Q: How does a binder grip a surface where oily side chains lie among charged and polar ones? Covering the first kind pays, but burying the second without partners is costly. Here the target is a peptidylprolyl isomerase from Pentapetalae, and the binder is a nanobody, numbered sequentially rather than by an antibody scheme.

Target: MKVPMVTTESGLQYKDIKVGRGPSPPVGFQVAANYVAMVPSGQIFDSSLEKGRPYIFRVGADQVVKGLDEGILSMKVGGLRRLYVPGSLAFPKGLTSAPGRPRVAPNSPVVFDVSLEFIPGLESDDE

Starting nanobody: QVQLVETGGGLVQAGGSLRLSCAASGNFFRFYDMGWYRQAPGKQRELVAAIDFFGRTAYADSVQGRFTISRDNAKNAVYLQMNSLTPEDTAVYFCNAGSPESPLSLELADYWGQGTQVTVSS

Here is the predicted structure of the unmutated complex.
């Protein structure tokens, strides 16, 4: 089954692998999310799943790279989204990864798989 | 933002016990690594005890065996049981909440309480 690609005005692209049934995060709310971050070859440079715990950040507040900050706002809790992030919205100066992980060249596009797990303070009825 | 409120400080005689509590705002507690730090006058703030997301604990050498950190995710609280107190334990004690570092992060997300005074008289 083919999942449609969405392109936003910023140039961020994404596919909803799973559409959540819970609320979307209001701007300024903190969320708990899991992610797998990949270079264009598909090699992973970081993963919250490997660490066994979700990552927590405030959405729409410039606390995370721009592509994630934008890409999560239209997700719903329980969703899984693949973000195709242009380099200007990711790591403009590049990223030196941990030993054994691929480098991210300056302005390189990246791919994030993001699961929106929980928005504390916005209780979901379908738990 | 996460807000942390410490209670349970006060004056106690040497050899006594106190239990500190840190109440977190109800939204995020279970997802953070929690810790207790202390700062005595003229000294740097130092880690006393930590309990991570997975429940694993660590202690400063000076408190090992006397202090116990615990967390209760259902109550959004972290505790520090302090036994066998000595005047050297006199300090302001601070609750701390932090998330793990991520290369996707643009800033550190540590949160601190206002502190609670513990005074141990001899």
């Amino acid at each position: 089954m083919k999942v449609p690609m969405v392109t936003t005005e910023s140039g961020l692209q994404y596919k909803d692998i799973k559409v959540g049934r819970g609320p979307s995060p209001p701007v300024g709310f903190q969320v708990a999310a899991n992610y797998v971050a990949m270079v264009p070859s598909g090699q992973i440079f970081d993963s919250s799943l490997e660490k066994g715990r979700p990552y927590i950040f405030r959405v729409g507040a410039d606390q995370v790279v721009k592509g994630l900050d934008e890409g999560i706002l239209s997700m719903k809790v329980g969703g899984l989204r693949r973000l195709y992030v242009p380099g200007s919205l990711a790591f403009p100066k590049g990223l030196t990864s941990a030993p054994g992980r691929p480098r991210v060249a300056p302005n390189s596009p990246v791919v994030f798989d993001v699961s929106l797990e929980f928005i504390p303070g916005l209780e979901s009825d379908d738990e | 933002q996460v807000q942390l409120v410490e209670t349970g400080g006060g004056l106690v005689q040497a050899g006594g016990s106190l239990r500190l509590s840190c109440a977190a705002s109800g939204n995020f507690f279970r997802f953070y690594d929690m810790g207790w730090y202390r700062q005595a006058p003229g000294k740097q703030r130092e880690l006393v005890a930590a309990i991570d997301f997975f429940g694993r604990t660590a202690y400063a050498d000076s408190v090992q065996g006397r202090f116990t950190i615990s967390r209760d995710n259902a109550k959004n609280a972290v505790y520090l049981q302090m036994n066998s107190l000595t005047p050297e334990d006199t300090a302001v004690y601070f609750c701390n909440a932090g998330s793990p570092e991520s290369p996707l992060s643009l800033e550190l997300a540590d949160y601190w309480g206002q502190g609670t005074q513990v005074t141990v008289s001899s």

A: It needs both a close fit and well-placed polar groups. All structures and outcomes here come from computer prediction, not from experiment.

Q: The first mutant pairs F28L in CDR1 with F53V in CDR2. What do those phenylalanines touch?

A: That is unknown, because the starting nanobody has no reliable placement on the target. The mutant ranks worse and is equally unplaced, so contacts offer no explanation.

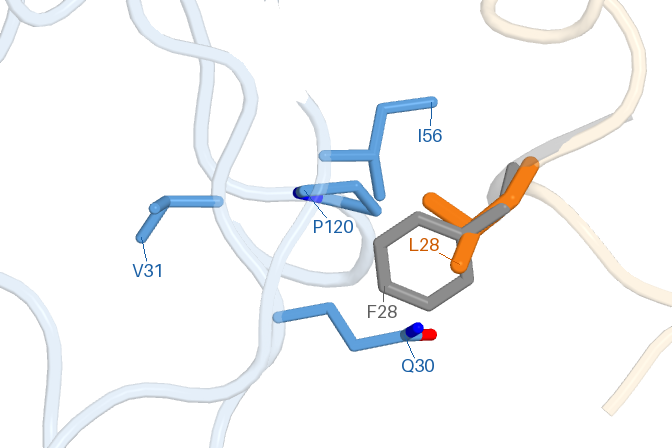
F28L near target Val31, Ile56 and Pro120, with the old side chain gray, the new one orange and target residues blue. Dashes in these pictures mark polar contacts in a single prediction; the description keeps to bonds found in a majority of the models.

Q: What about P100G with L104I, in CDR3?

A: Neither original residue has known partners. Predicted affinity is lower, and the docking stays uncertain.

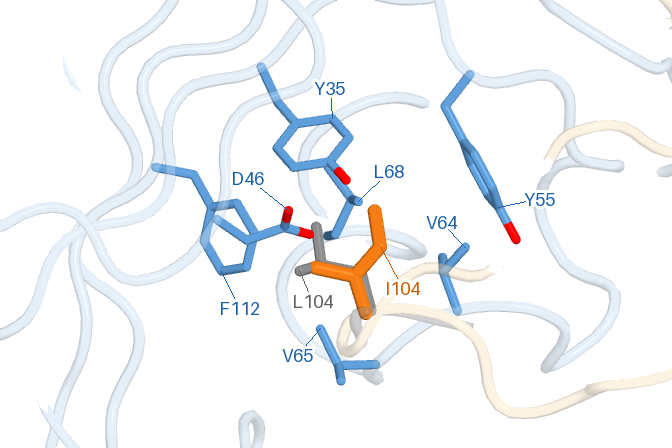
L104I near target Tyr35, Leu68 and Phe112.

Q: And F53T alone?

A: Binder Phe53 has no established contact. Trading its ring for a small polar group is a predicted loss, with no clear interface to show why.

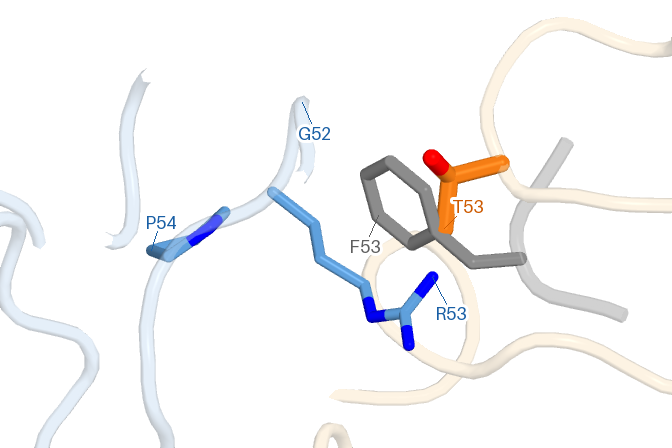
F53T near target Gly52, Arg53 and Pro54.

Q: S102A removes a hydroxyl from CDR3. Does that matter?

A: The serine's surroundings are unresolved. The swap is predicted to be damaging, and the alanine's position is no clearer.

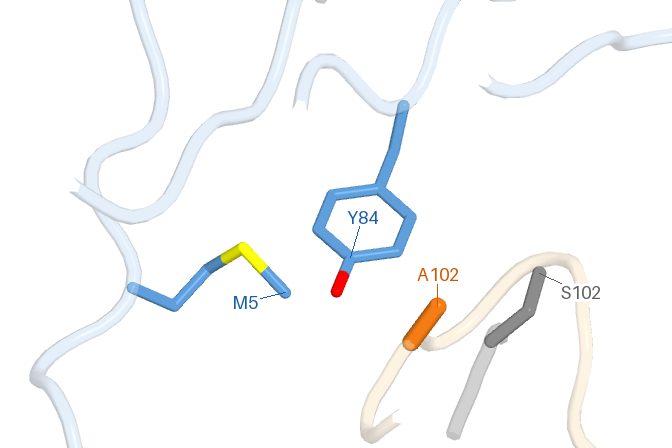
S102A near target Met5 and Tyr84, with the old binder overlaid on the new pose.

Q: How does F28Q fare with L106M?

A: These CDR1 and CDR3 positions have no assignable partners. The mutant ranks worse, again without a dependable binding mode.

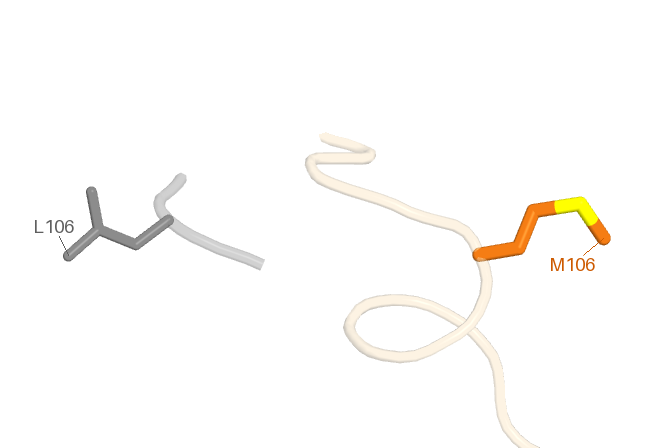
L106M, with the old binder overlaid on the new pose and no target residue close enough to draw.

Q: D33L replaces a CDR1 charge with hydrocarbon. What follows?

A: Binder Asp33 cannot be located against the target. Predicted affinity is lower and the placement still doubtful, so the parent sequence remains the starting one.

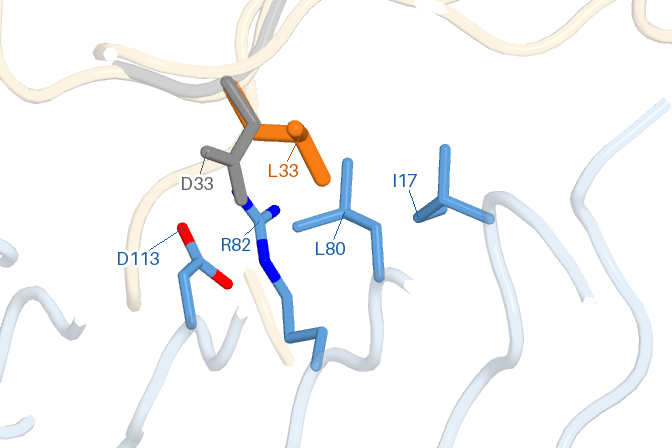
D33L near target Ile17, Leu80 and Arg82, with the old binder overlaid on the new pose.

Q: What about P103A and A109Q, in CDR3?

A: Neither old residue has defined contacts. The pair is a predicted gain and becomes the parent sequence. A credible interface appears: binder Ala103 rests against target Phe45 and Asp46, and its backbone hydrogen-bonds to Asp46. Binder Gln109 hydrogen-bonds to target Tyr55 and lies against Phe57 and Gln63. Removing proline frees a backbone NH and glutamine adds a polar arm, so either swap could be responsible.

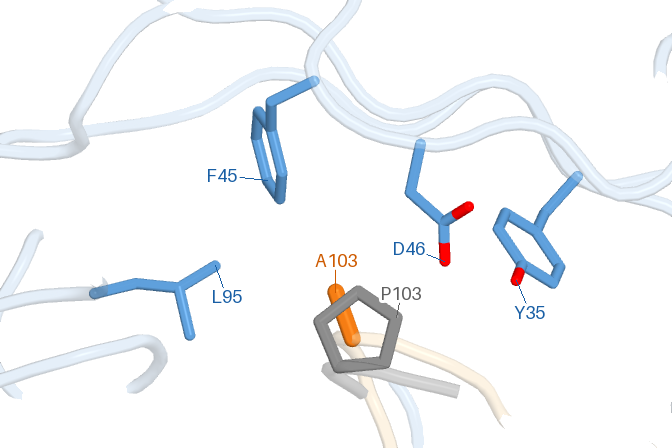
P103A near target Tyr35, Phe45 and Asp46.

Q: What does L106P do?

A: Binder Leu106 covers target Gln63, Val64 and Val65, and pairs backbone to backbone with Gln63. Proline is predicted to destabilize the complex. The docking becomes uncertain, plausibly because proline restricts the loop and cannot donate a backbone hydrogen bond.

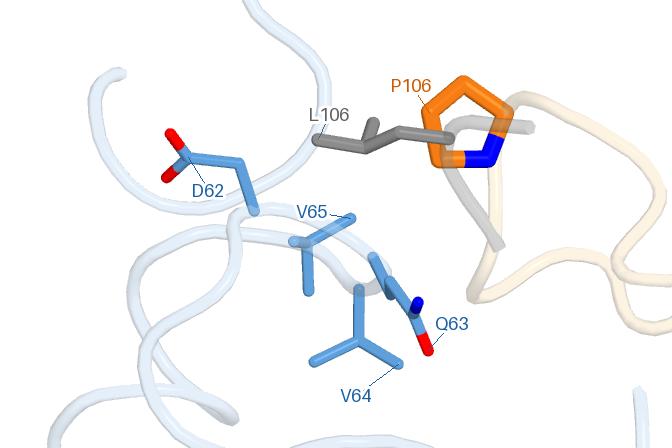
L106P near target Gln63, Val64 and Val65.

Q: And D33T?

A: Binder Asp33 now forms a salt bridge with target Arg53. Predicted affinity is far lower with threonine. No reliable placement survives, suggesting that the charge pair helps anchor the nanobody.

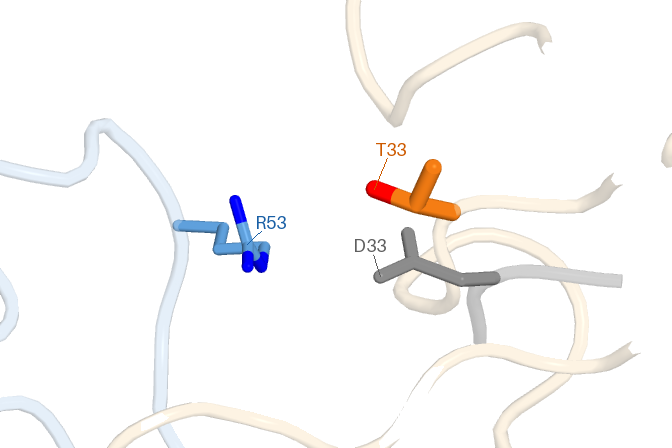
D33T near target Arg53.

Q: What happens with L104I alone, in this parent sequence?

A: Binder Leu104 sits among target Tyr35, Phe45, Leu68 and Phe112, with a backbone bond to Val65. The swap is predicted to be advantageous and is kept. Isoleucine holds that bond and trades Phe45 for Tyr55. Nearby contacts shift too: binder Ser105 now leans on target Tyr55, while binder Pro100 leaves it. The earlier branching probably suits this hydrophobic pocket. Its previous appearance came with P100G and an unplaced parent, so a swap's value may depend on context.

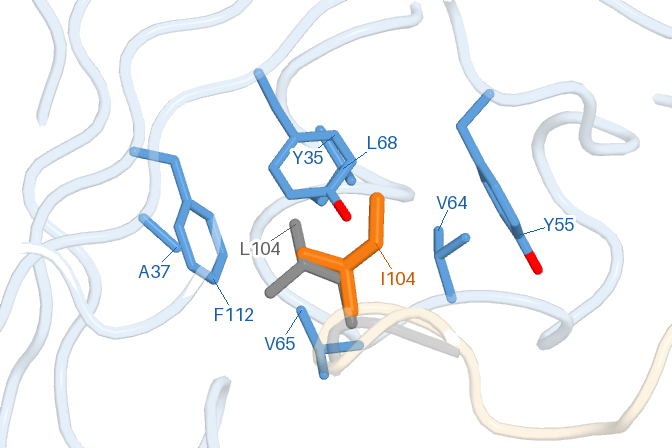
L104I among target Tyr35, Tyr55, Leu68 and Phe112.

Q: How about F28V with I104N?

A: Binder Phe28 covers a patch including target Val31, Ile56, Phe118 and Pro120, while Ile104 fills the pocket. The result is a large predicted loss, and the docking turns unreliable. Shrinking the ring and burying an amide could each be costly.

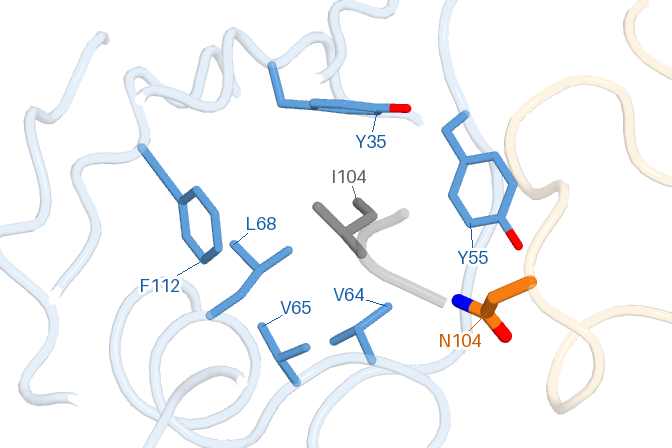
I104N among target Tyr35, Leu68 and Phe112, with the mutant overlaid on the earlier design's pose.

Q: And S99Q with E107R, in CDR3?

A: Binder Ser99 only grazes target Tyr55, and binder Glu107 touches and hydrogen-bonds to target Gln63. Together the swaps are predicted to stabilize the complex, and both are carried forward. Gln99 lies along target Tyr55 and Ile56 and bonds to the Ile56 backbone, a link binder Gln109 gives up. Arg107 bonds to the backbone of target Asp62. Binder Tyr32 and Phe54 also gain contacts with target Ile56 and Gly52, respectively. Longer reach may help, though the two contributions cannot be separated.

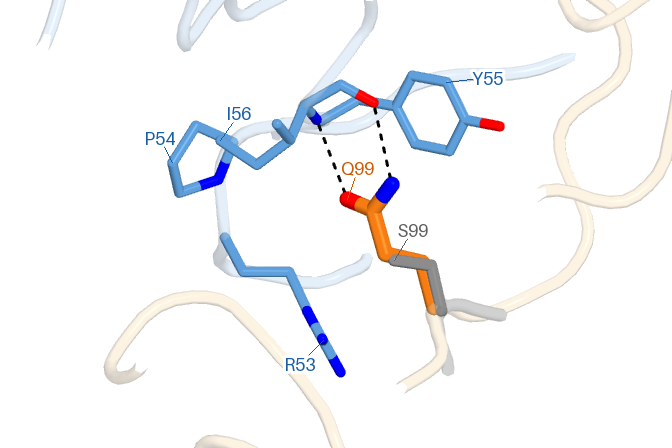
S99Q near target Tyr55 and Ile56.

Q: What about F31Y with P100G?

A: Binder Phe31, in CDR1, nestles against target Pro54, Ile56 and Phe118, and its backbone bonds to Arg53. Binder Pro100 rests on that arginine. The mutant ranks worse. Tyr31 keeps the bond and Ile56 but loses the other contacts, Gly100 merely brushes target Tyr55, and binder Phe28 leaves target Ile56. Thinner packing or a floppier CDR3 could account for it.

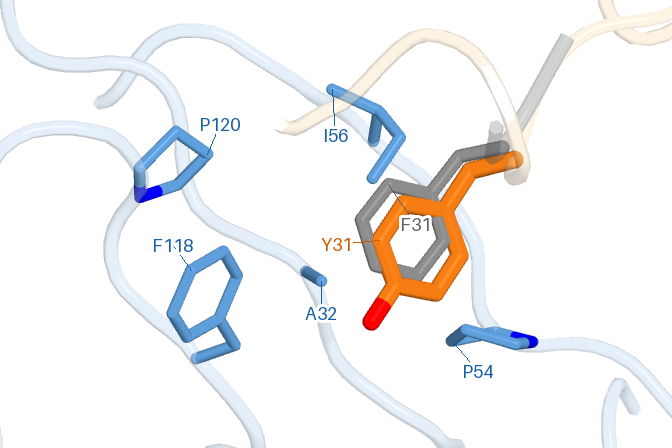
F31Y near target Pro54, Ile56 and Phe118.

Q: And F31V alone?

A: This removes the ring from that same patch, and predicted affinity is much lower. Valine retains the backbone bond and touches target Ile56 and Phe118, but not Pro54. Binder Tyr32 loses target Ile56, and a new salt bridge from binder Arg30 to target Glu123 does not compensate. Valine is probably too small to fill the space.

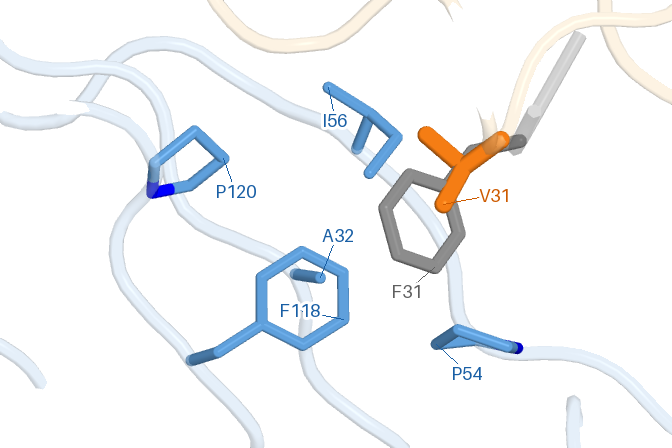
F31V near target Pro54, Ile56 and Phe118.

Q: What comes of Q99P with L106I?

A: Binder Gln99 holds target Tyr55 and Ile56, and binder Leu106 runs along target Gln63 to Val65. The pair is predicted to be very damaging, and no trustworthy placement remains. Proline lacks glutamine's amide, and isoleucine's branching might disturb the backbone pairing, but neither is isolated.

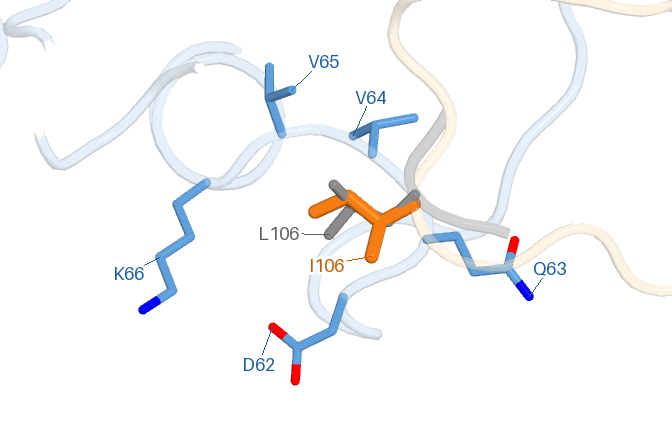
L106I near target Gln63, Val64 and Val65.

Q: And D33E with F53W?

A: Both binder residues meet target Arg53, Asp33 by its salt bridge and Phe53 by packing. The mutant ranks far worse. Tryptophan still touches the arginine and binder Gln99 now bonds to it, but Glu33 finds no lasting partner. The salt bridge may need aspartate's exact length, although the bulkier ring could also be at fault.

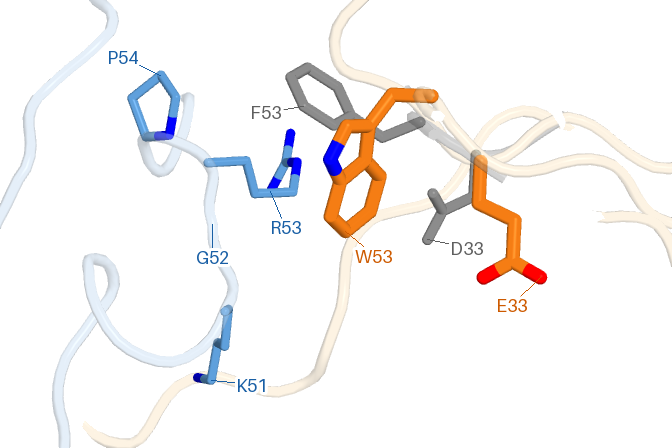
D33E and F53W near target Gly52, Arg53 and Pro54.

Q: How does F31Y fare with S105A?

A: Binder Phe31 occupies its patch around target Ile56, and binder Ser105 touches and hydrogen-bonds to target Tyr55. The pair is predicted to be tolerated, ranking about level, so the parent sequence stays. Tyr31 keeps target Ile56 and Phe118, and Ala105 touches Tyr55 without the bond. Binder Ile104 loses target Tyr55, while binder Leu106 gains target Asp62. The serine hydroxyl seems dispensable, and P100G looks the likelier cause of the earlier loss with F31Y, unless effects cancel here.

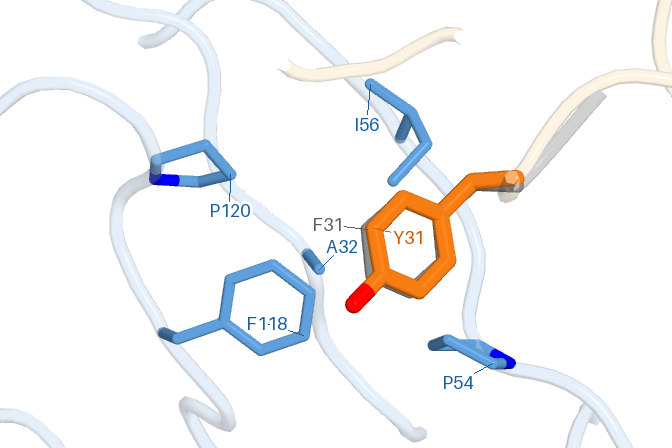
F31Y beside target Pro54, Ile56 and Phe118.

Q: Which design is best overall?

A: The one carrying S99Q, P103A, L104I, E107R and A109Q, all in CDR3. It ranks far better than the start, with a moderately confident predicted interface.

Final nanobody: QVQLVETGGGLVQAGGSLRLSCAASGNFFRFYDMGWYRQAPGKQRELVAAIDFFGRTAYADSVQGRFTISRDNAKNAVYLQMNSLTPEDTAVYFCNAGQPESAISLRLQDYWGQGTQVTVSS

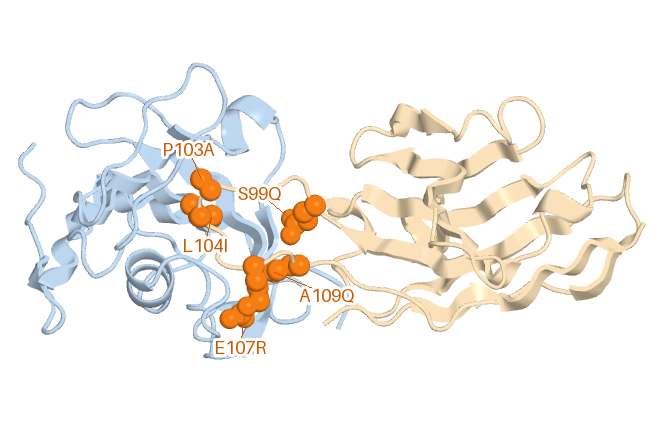
The final complex, with the target pale blue, the binder pale orange and the changed side chains as orange spheres.

Q: So what does this target want from a binder?

A: The predictions favor a branched hydrophobic residue at binder position 104, ideally isoleucine, in the pocket of target Tyr35, Tyr55, Val64, Leu68 and Phe112. Around it, they favor backbone bonds from binder Ala103, Ile104 and Leu106 to target Asp46, Val65 and Gln63, respectively. Long polar side chains at binder 99, 107 and 109 suit the rim, though that evidence comes from paired swaps. In CDR1, they favor an aromatic ring at 31, and probably at 28, over the target's Ile56 patch, plus aspartate at 33 facing target Arg53.

They argue against proline at 106, a small side chain at 31 and losing aspartate at 33. Less certainly, they disfavor proline at 99 or 103, glycine at 100 and a polar residue at 104.